The target is an acyl-CoA thioesterase from a Clostridiales bacterium, or possibly one domain of it. Enzymes of this family cleave acyl-CoA into a free acid and coenzyme A.

Target sequence: MFVSETRIHVRYADTDRMGIAHHSNYAVWFEEARTEFMAGLGYSYGRVEDEGVLLPLTDLCCSFKKPARYEQTLVVRVKAVRATCVRLRFHYEVVDAADNALVATGTTDHAWTDRALRPVNVMKLRPEIYRALKDCMREEA

The starting design is a 65-residue minibinder: GEREREGEDDYYFRIRIRALDLTPGRPIFAVEVEPNDDVPPELRPYFLSSVLRDLPKFAKFFRFF

The predicted pose of the binder on its target:
Amino acid sequence: MFVSETRIHVRYADTDRMGIAHHSNYAVWFEEARTEFMAGLGYSYGRVEDEGVLLPLTDLCCSFKKPARYEQTLVVRVKAVRATCVRLRFHYEVVDAADNALVATGTTDHAWTDRALRPVNVMKLRPEIYRALKDCMREEA
Amino acid sequence: GEREREGEDDYYFRIRIRALDLTPGRPIFAVEVEPNDDVPPELRPYFLSSVLRDLPKFAKFFRFF
Repeated sequence: MFVSETRIHVRYADTDRMGIAHHSNYAVWFEEARTEFMAGLGYSYGRVEDEGVLLPLTDLCCSFKKPARYEQTLVVRVKAVRATCVRLRFHYEVVDAADNALVATGTTDHAWTDRALRPVNVMKLRPEIYRALKDCMREEA
Repeated sequence: GEREREGEDDYYFRIRIRALDLTPGRPIFAVEVEPNDDVPPELRPYFLSSVLRDLPKFAKFFRFF
């Protein structure tokens, strides 16, 4: 199973007056992490989109377990947990790099679409991408 | 074999945002905000307000990635 790791440095601009990161930052950090996940499989998402297949978000869930604070370094671990010919789900774990303490968990659900946001079958249109996603989810044959 | 039996529901705040309709110009979202039981009930509107204030930032990803 392929797990991508992305390091995030919590900046002063990310935080409120108490030094605690705004919750909306997690959407940005998740996006960076899944972008790096796709790149780790050999797919620049920007290029996939330029080639006419899009992967818009349909559902975002985040559970905040501990506040993230200014100057903290976080690691976002992302894996694909569901891939069908029309859907993709990522799972995220956000941990403090210093002690591996769990900071947050989350999921994002996506649908494969064309540019008009109409659902498409990725197994038909880009079978190599579909196979790469299925392969990265296997433990062992 | 699951080994992490510590604090599965040990969260202070949980959100879920779902796209119900992504029609350009008129997107519709369902927003759920769930503070855990330790959060005073009078602060629940504050958490909801903070998520709704940031909703355009969350919503960006629902048409792009």

The site on the target is a strand running from T58 to F64, the loop residues at either end, and a neighbouring helix that includes H23, S24 and A27. The binder lays its first strand along the target's strand, and its helix and tail cover the adjoining surface.

Every structure and binding outcome here comes from computer prediction, not from measurement. Each step edits the working design, meaning the best binder so far, and is compared with it.

## Step 1: E8D

Binder loop residue E8 only grazes target K65. Does the E8D variant hold onto the target as well as before?

Prediction: Yes, about as well. D8 grazes the same lysine, so shortening the acid changes little here. The working design keeps E8.

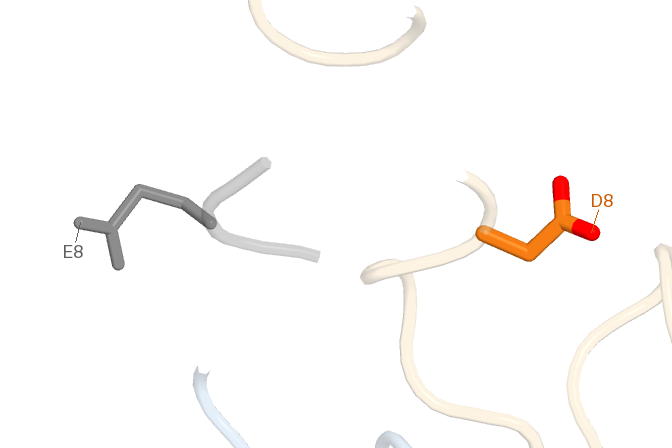
E8D, with the old binder laid onto the new pose and no target residue near enough to draw; close-ups show old side chains in gray, new ones in orange and target residues in blue. These views use one predicted model apiece and draw its polar contacts as dashes; some don't hold up in repeat predictions, and the text doesn't count them.

## Step 2: Y12H, A19I, F65L

On the binder's strand, Y12 hydrogen-bonds to target H23 and lies against F64 to K66, while A19 pairs with target T58. In the tail, F65 contacts target residues including R34, Y45 and L55. What would you anticipate from Y12H, A19I and F65L?

Prediction: A steep decline in binding. The variant has no reliable pose, so no contacts can single out a cause. The edits are dropped.

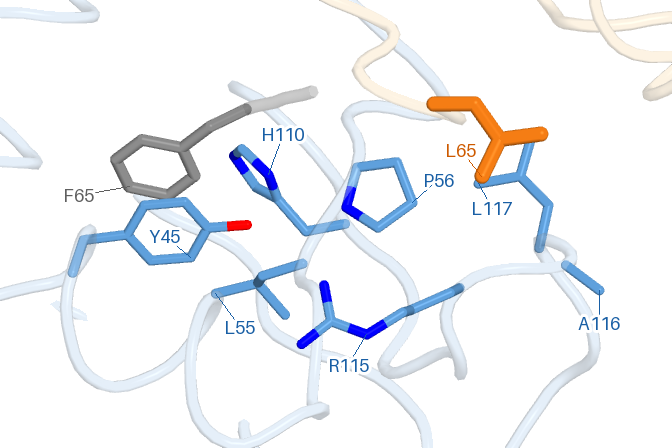
F65L, with the variant laid onto the earlier design's pose, near target Y45, L55 and H110.

## Step 3: R16K, L22M, F62Y, R63M

Binder strand residue R16 forms a salt bridge with target D59, and F62 in the tail rests on target L57 to D59. Loop residues L22 and R63 hardly reach the target. Do R16K, L22M, F62Y and R63M favour complex formation?

Prediction: They disfavour it and are discarded. K16 shifts to target C61, leaving the salt bridge to binder R18. Y62 loses target D59, M22 touches target P56, and M63 finds no lasting partner. Binder I15 and F58 also lose packing, which may contribute.

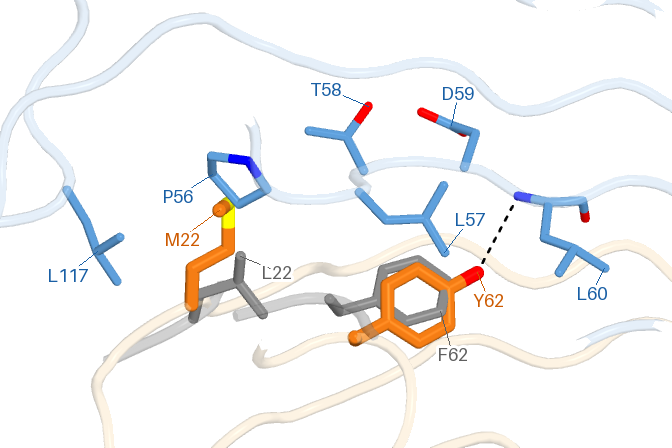
F62Y and L22M beside target P56 to L60 and L117.

## Step 4: Y12E

Binder Y12 hydrogen-bonds to target H23, pairs its backbone with target F64, and packs along F64 to K66. Does the Y12E variant hold on as well?

Prediction: No, it holds on less well, and Y12 stays. E12 gains a salt bridge with target K65 but gives up the tyrosine's bonds and packing. An exposed charge pair is probably poor compensation for a well-seated ring.

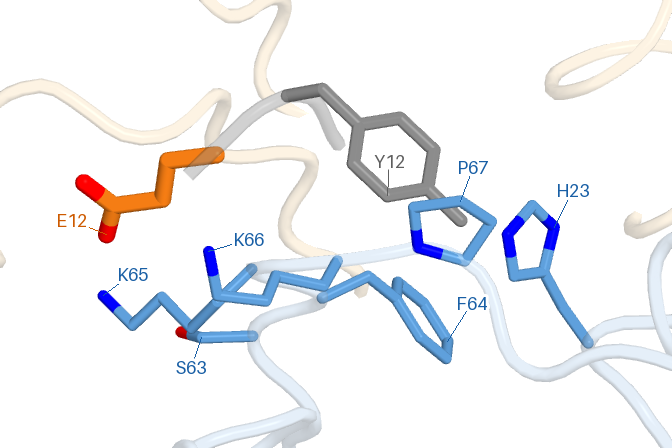
Y12E with target H23 and S63 to P67.

## Step 5: F13A

Binder strand residue F13 packs on target H23 and F64 and pairs with the F64 backbone. What would you anticipate from F13A?

Prediction: Essentially no change in binding. A13 keeps the backbone bond, and binder Y46 picks up target M18 and I20. The ring appears dispensable, perhaps because that new packing compensates. The working design retains F13.

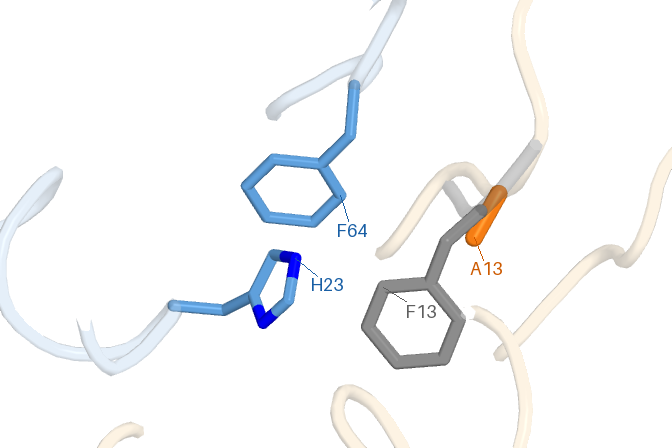
F13A next to target H23 and F64.

## Step 6: R16F, L43M, S50D

Binder R16 pairs its charge with target D59, while helix residues L43 and S50 have no lasting target contacts. Do R16F, L43M and S50D favour complex formation?

Prediction: They favour it, and all three enter the working design. F16 packs on target D59, and binder R18 takes over the salt bridge. M43 hydrogen-bonds through its backbone to target H23 and packs along F64 to P67, while D50 makes no steady contact. Adding nonpolar packing while keeping a charge pair may explain the gain.

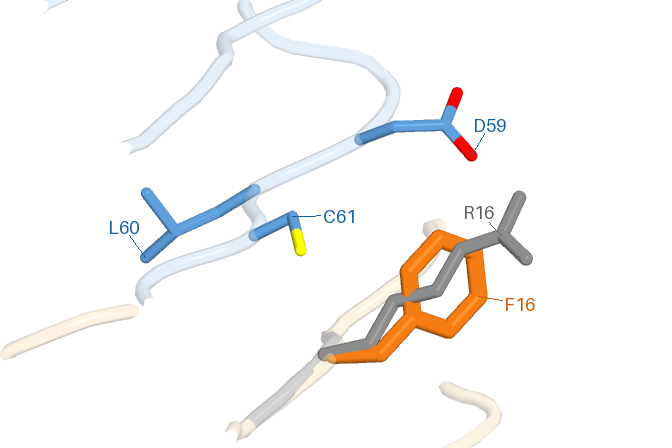
R16F beside target D59, L60 and C61.

## Step 7: I15V, F58W, F61V, F65H

Binder strand residue I15 packs on target C62 and F64. In the binder's helix, F58 touches target S24, A27 and L60, and F61 touches target A27, V28, E31 and L57. Binder F65 lies against target R34, Y45 and their neighbours. With I15V, F58W, F61V and F65H, does the binder hold on as well?

Prediction: Yes, and even better, so these edits are carried forward. V15 preserves the strand contacts, and the larger W58 extends to target H23 and F64. V61 and H65 touch less than their predecessors, with H65 resting only on target Y45. Binder D50 and D54 gain hydrogen bonds to target H23 and S24, respectively. Better filling between the target's helix and strand is a plausible reason, but no edit is tested alone.

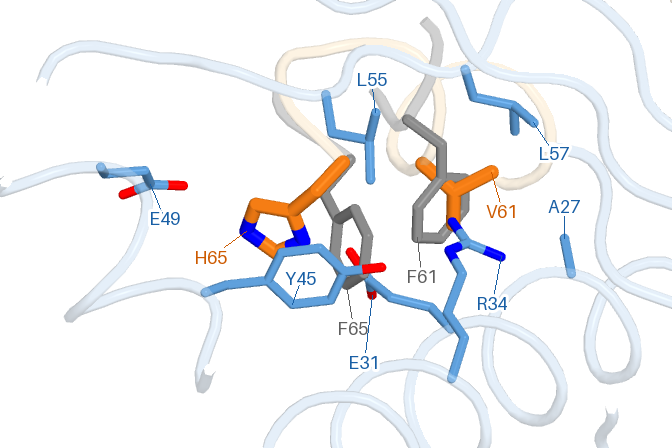
F65H and F61V near target A27, E31, R34, Y45 and L57.

## Step 8: Y11L, D50E, F62R, H65N

Binder loop residue Y11 skims target S63 to K65, and D50 bonds to target H23. Binder F62 covers target L57 to L60, and H65 rests on target Y45. What would you anticipate from Y11L, D50E, F62R and H65N?

Prediction: A large decline in binding, so none is kept. L11 packs on target S63 and F64, and E50 still bonds to H23. However, R62 only brushes target P56 and L57, and N65 loses its footing. The tail's lost packing is a likely contributor.

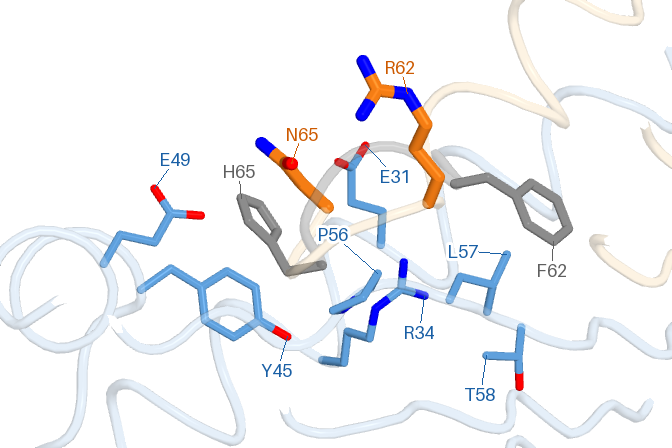
F62R and H65N near target Y45 and P56 to T58.

## Step 9: F13Y, F62Y, F64Y

Binder F13 sits on target H23 and F64, and binder F62 on target L57 to L60. The binder's own F64, in the tail, makes only glancing contact. Do F13Y, F62Y and F64Y, each adding a hydroxyl, favour complex formation?

Prediction: They strongly disfavour it and are dropped. Y13 gains a hydrogen bond to target H23 and Y62 to the target L60 backbone, but Y62 packs on less of the strand and Y64 has no steady contact. Burying a hydroxyl costs it contact with water, which the new bonds may not repay.

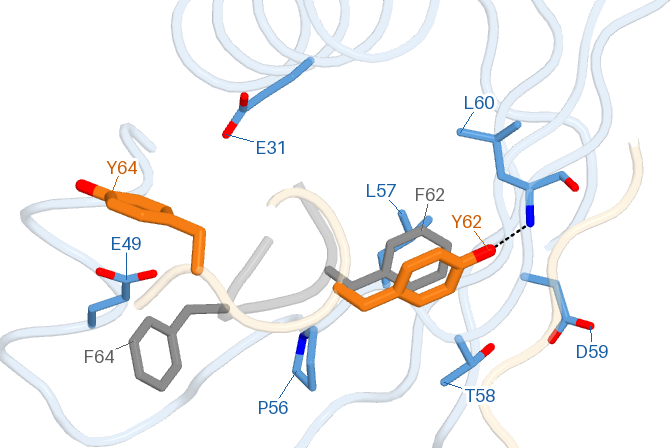
F62Y and F64Y near target E31, E49 and P56 to L60.

## Step 10: R18E, A19E, P24Q

Binder R18 forms the salt bridge with target D59, A19 pairs with the target T58 backbone, and loop residue P24 has no regular partner. With R18E, A19E and P24Q, does the binder hold on as well?

Prediction: No, it holds on far less well, and the edits are discarded. No dependable pose emerges. Repulsion between the new acids and target D59 is a reasonable guess, though there are no contacts to confirm it.

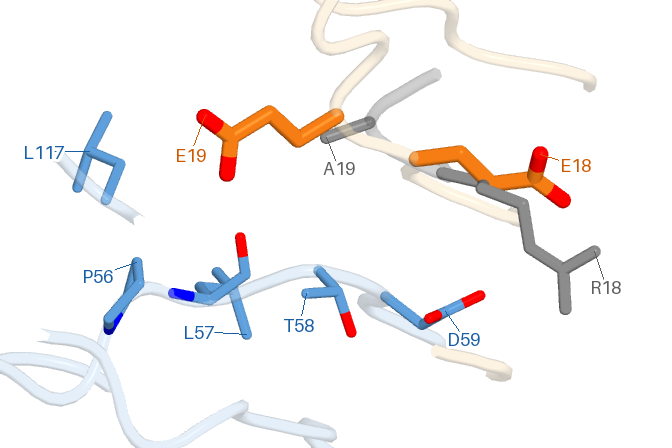
R18E and A19E, with the variant laid onto the earlier design's pose, beside target P56 to D59.

## Step 11: D54S

Binder helix residue D54 hydrogen-bonds to target S24 and packs against it. What would you anticipate from D54S?

Prediction: A sharp decline in binding, so D54 stays. S54 scarcely reaches target S24. Binder Y12 also loses its bond to target H23, and V15 and V61 lose packing. The aspartate's hydrogen bond probably helps seat the wider interface.

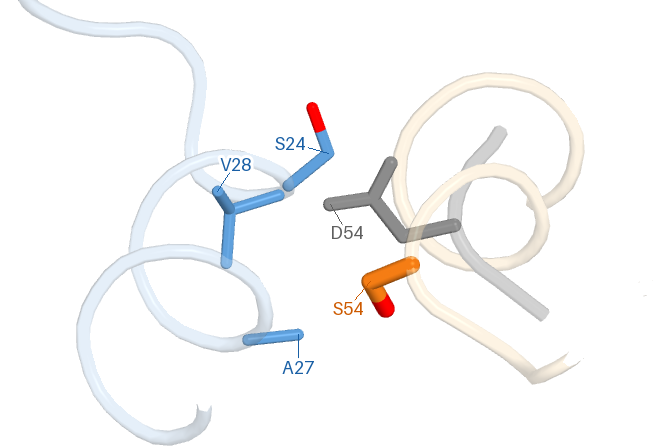
D54S, with the old binder laid onto the new pose, near target S24, A27 and V28.

## Step 12: F62A

Binder F62 spreads across target L57 to L60. Does F62A favour complex formation?

Prediction: It strongly disfavours it, and F62 remains. A62 touches only target L57, despite gaining a backbone bond there, and binder V15 and V61 lose packing. A methyl group seems too small to cover this end of the target's strand.

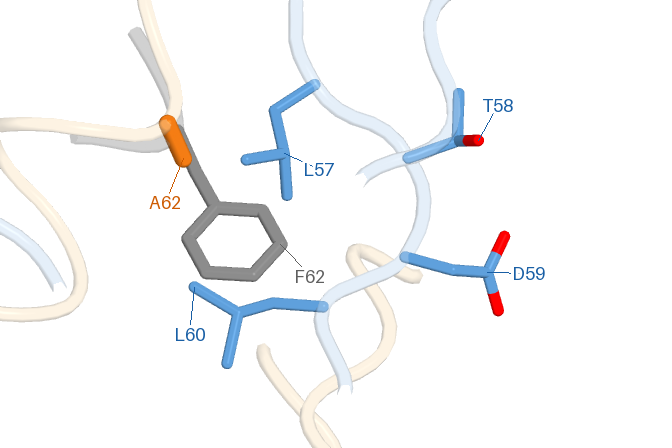
F62A against target L57 to L60.

## Step 13: F16Q

In the working design, binder F16 now packs on target C61. Does the F16Q variant hold on as well?

Prediction: No, it holds on less well, so F16 is retained. Q16 still touches target C61, but binder G7 and D10 lose contacts with target K65, and V15 with target C62. A nonpolar ring may suit the cysteine better than a polar amide does.

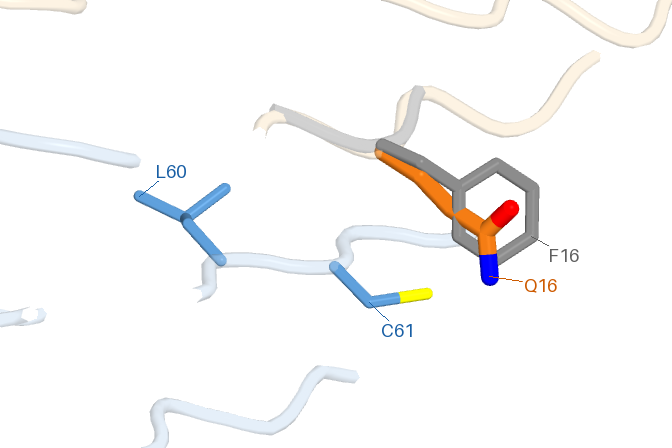
F16Q beside target L60 and C61.

## Step 14: E8D

Binder loop residue E8 has no steady target contact in the current working design. What would you anticipate from E8D in this setting?

Prediction: An improvement in binding, and D8 joins the working design. D8 just grazes target K65, while binder D10 and F62 lose some packing, so the contacts do not explain the gain. The same edit was neutral in step 1, suggesting that its effect depends on the rest of the binder.

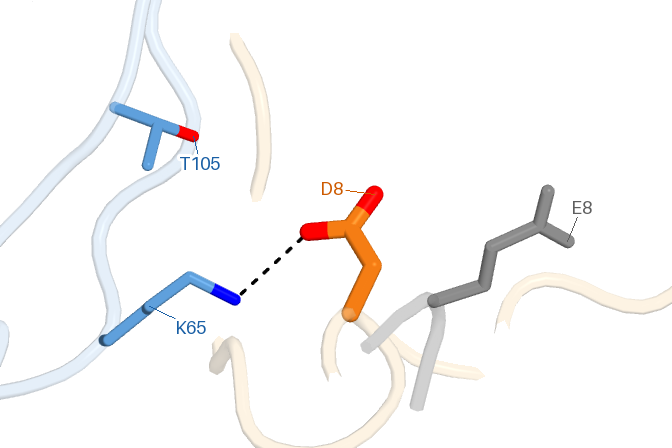
E8D near target K65 and T105.

## Step 15: Y11S, F16R, D54N

Binder Y11 packs on target K65, F16 lies on target C61, and D54 bonds to target S24. Do Y11S, F16R and D54N favour complex formation?

Prediction: They strongly disfavour it and are not kept. S11 hydrogen-bonds to target K65, and R16 takes the D59 salt bridge from binder R18. N54 touches target S24 without a hydrogen bond, and binder V15 loses its packing. The changes at 16 and 54 echo steps 13 and 11, so either or both may be responsible.

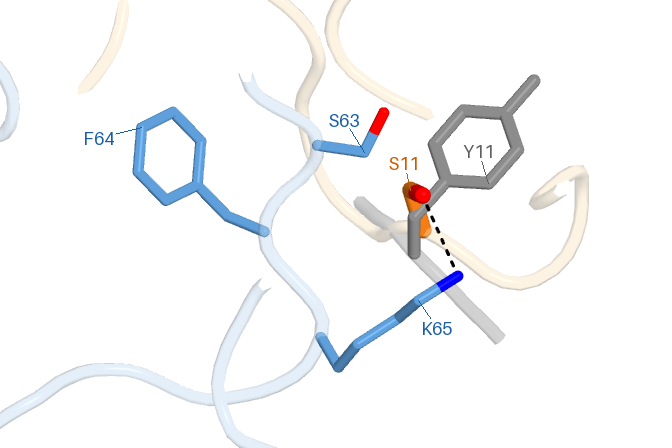
Y11S beside target S63, F64 and K65.

## Step 16: R3D, Y11S, F64P

Binder loop residue R3 has no lasting partner, Y11 rests on target K65, and the binder's F64 touches target L117. With R3D, Y11S and F64P, does the binder hold on as well?

Prediction: No, it holds on less well, and the edits are dropped. D3 stays clear of the target, S11 shifts to target S63, and P64 keeps target L117. Binder W58 loses target F64, and F16 moves from target C61 to D59. These shifts may loosen the fit.

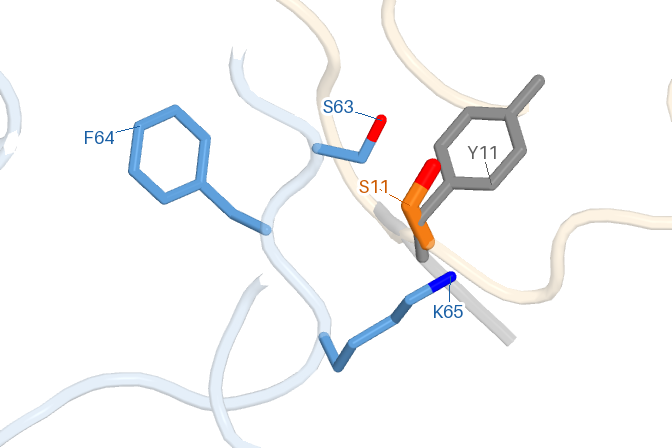
Y11S with target S63 to K65.

## The resulting design

The best design comes from step 14 and carries E8D, I15V, R16F, L43M, S50D, F58W, F61V and F65H. It has a confidently modelled interface and is predicted to bind far better than the start.

Final sequence: GEREREGDDDYYFRVFIRALDLTPGRPIFAVEVEPNDDVPPEMRPYFLSDVLRDLPKWAKVFRFH

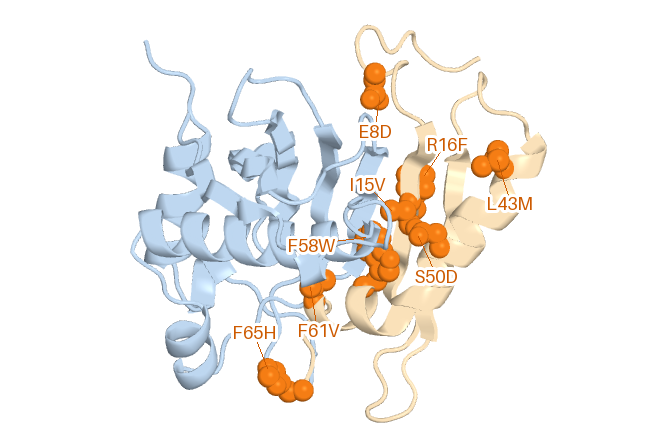
The final complex, with the target in pale blue, the binder in pale orange and side chains that differ from the start as orange spheres.

## What this target wants

The predictions favour a binder strand, residues 12 to 19, whose backbone pairs with target T58 to F64. Along it, they favour tyrosine at 12 reaching target H23, and a nonpolar ring at 16 over target C61. The best design also has valine at 15 against target C62 and F64, and arginine at 18 facing target D59. The ring at binder position 13 looks optional, at least in the starting design.

In the binder's helix and tail, the clearest predicted preferences are aspartate at 54, hydrogen-bonded to target S24, and phenylalanine at 62, over target L57 and T58. Tryptophan at 58, valine at 61 and aspartate at 50 fit the modelled interface, but their support comes only from combined edits. Aspartate at 8 helps in the later design for reasons the contacts leave open.

The predictions argue against shrinking binder position 62, losing the hydrogen bond at 54, or trading the rings at 12 and 16 for glutamate and glutamine, respectively. More tentatively, they discourage acids facing target D59 and tyrosine or arginine at binder position 62. Here, a new hydrogen bond or salt bridge is seldom predicted to make up for lost packing.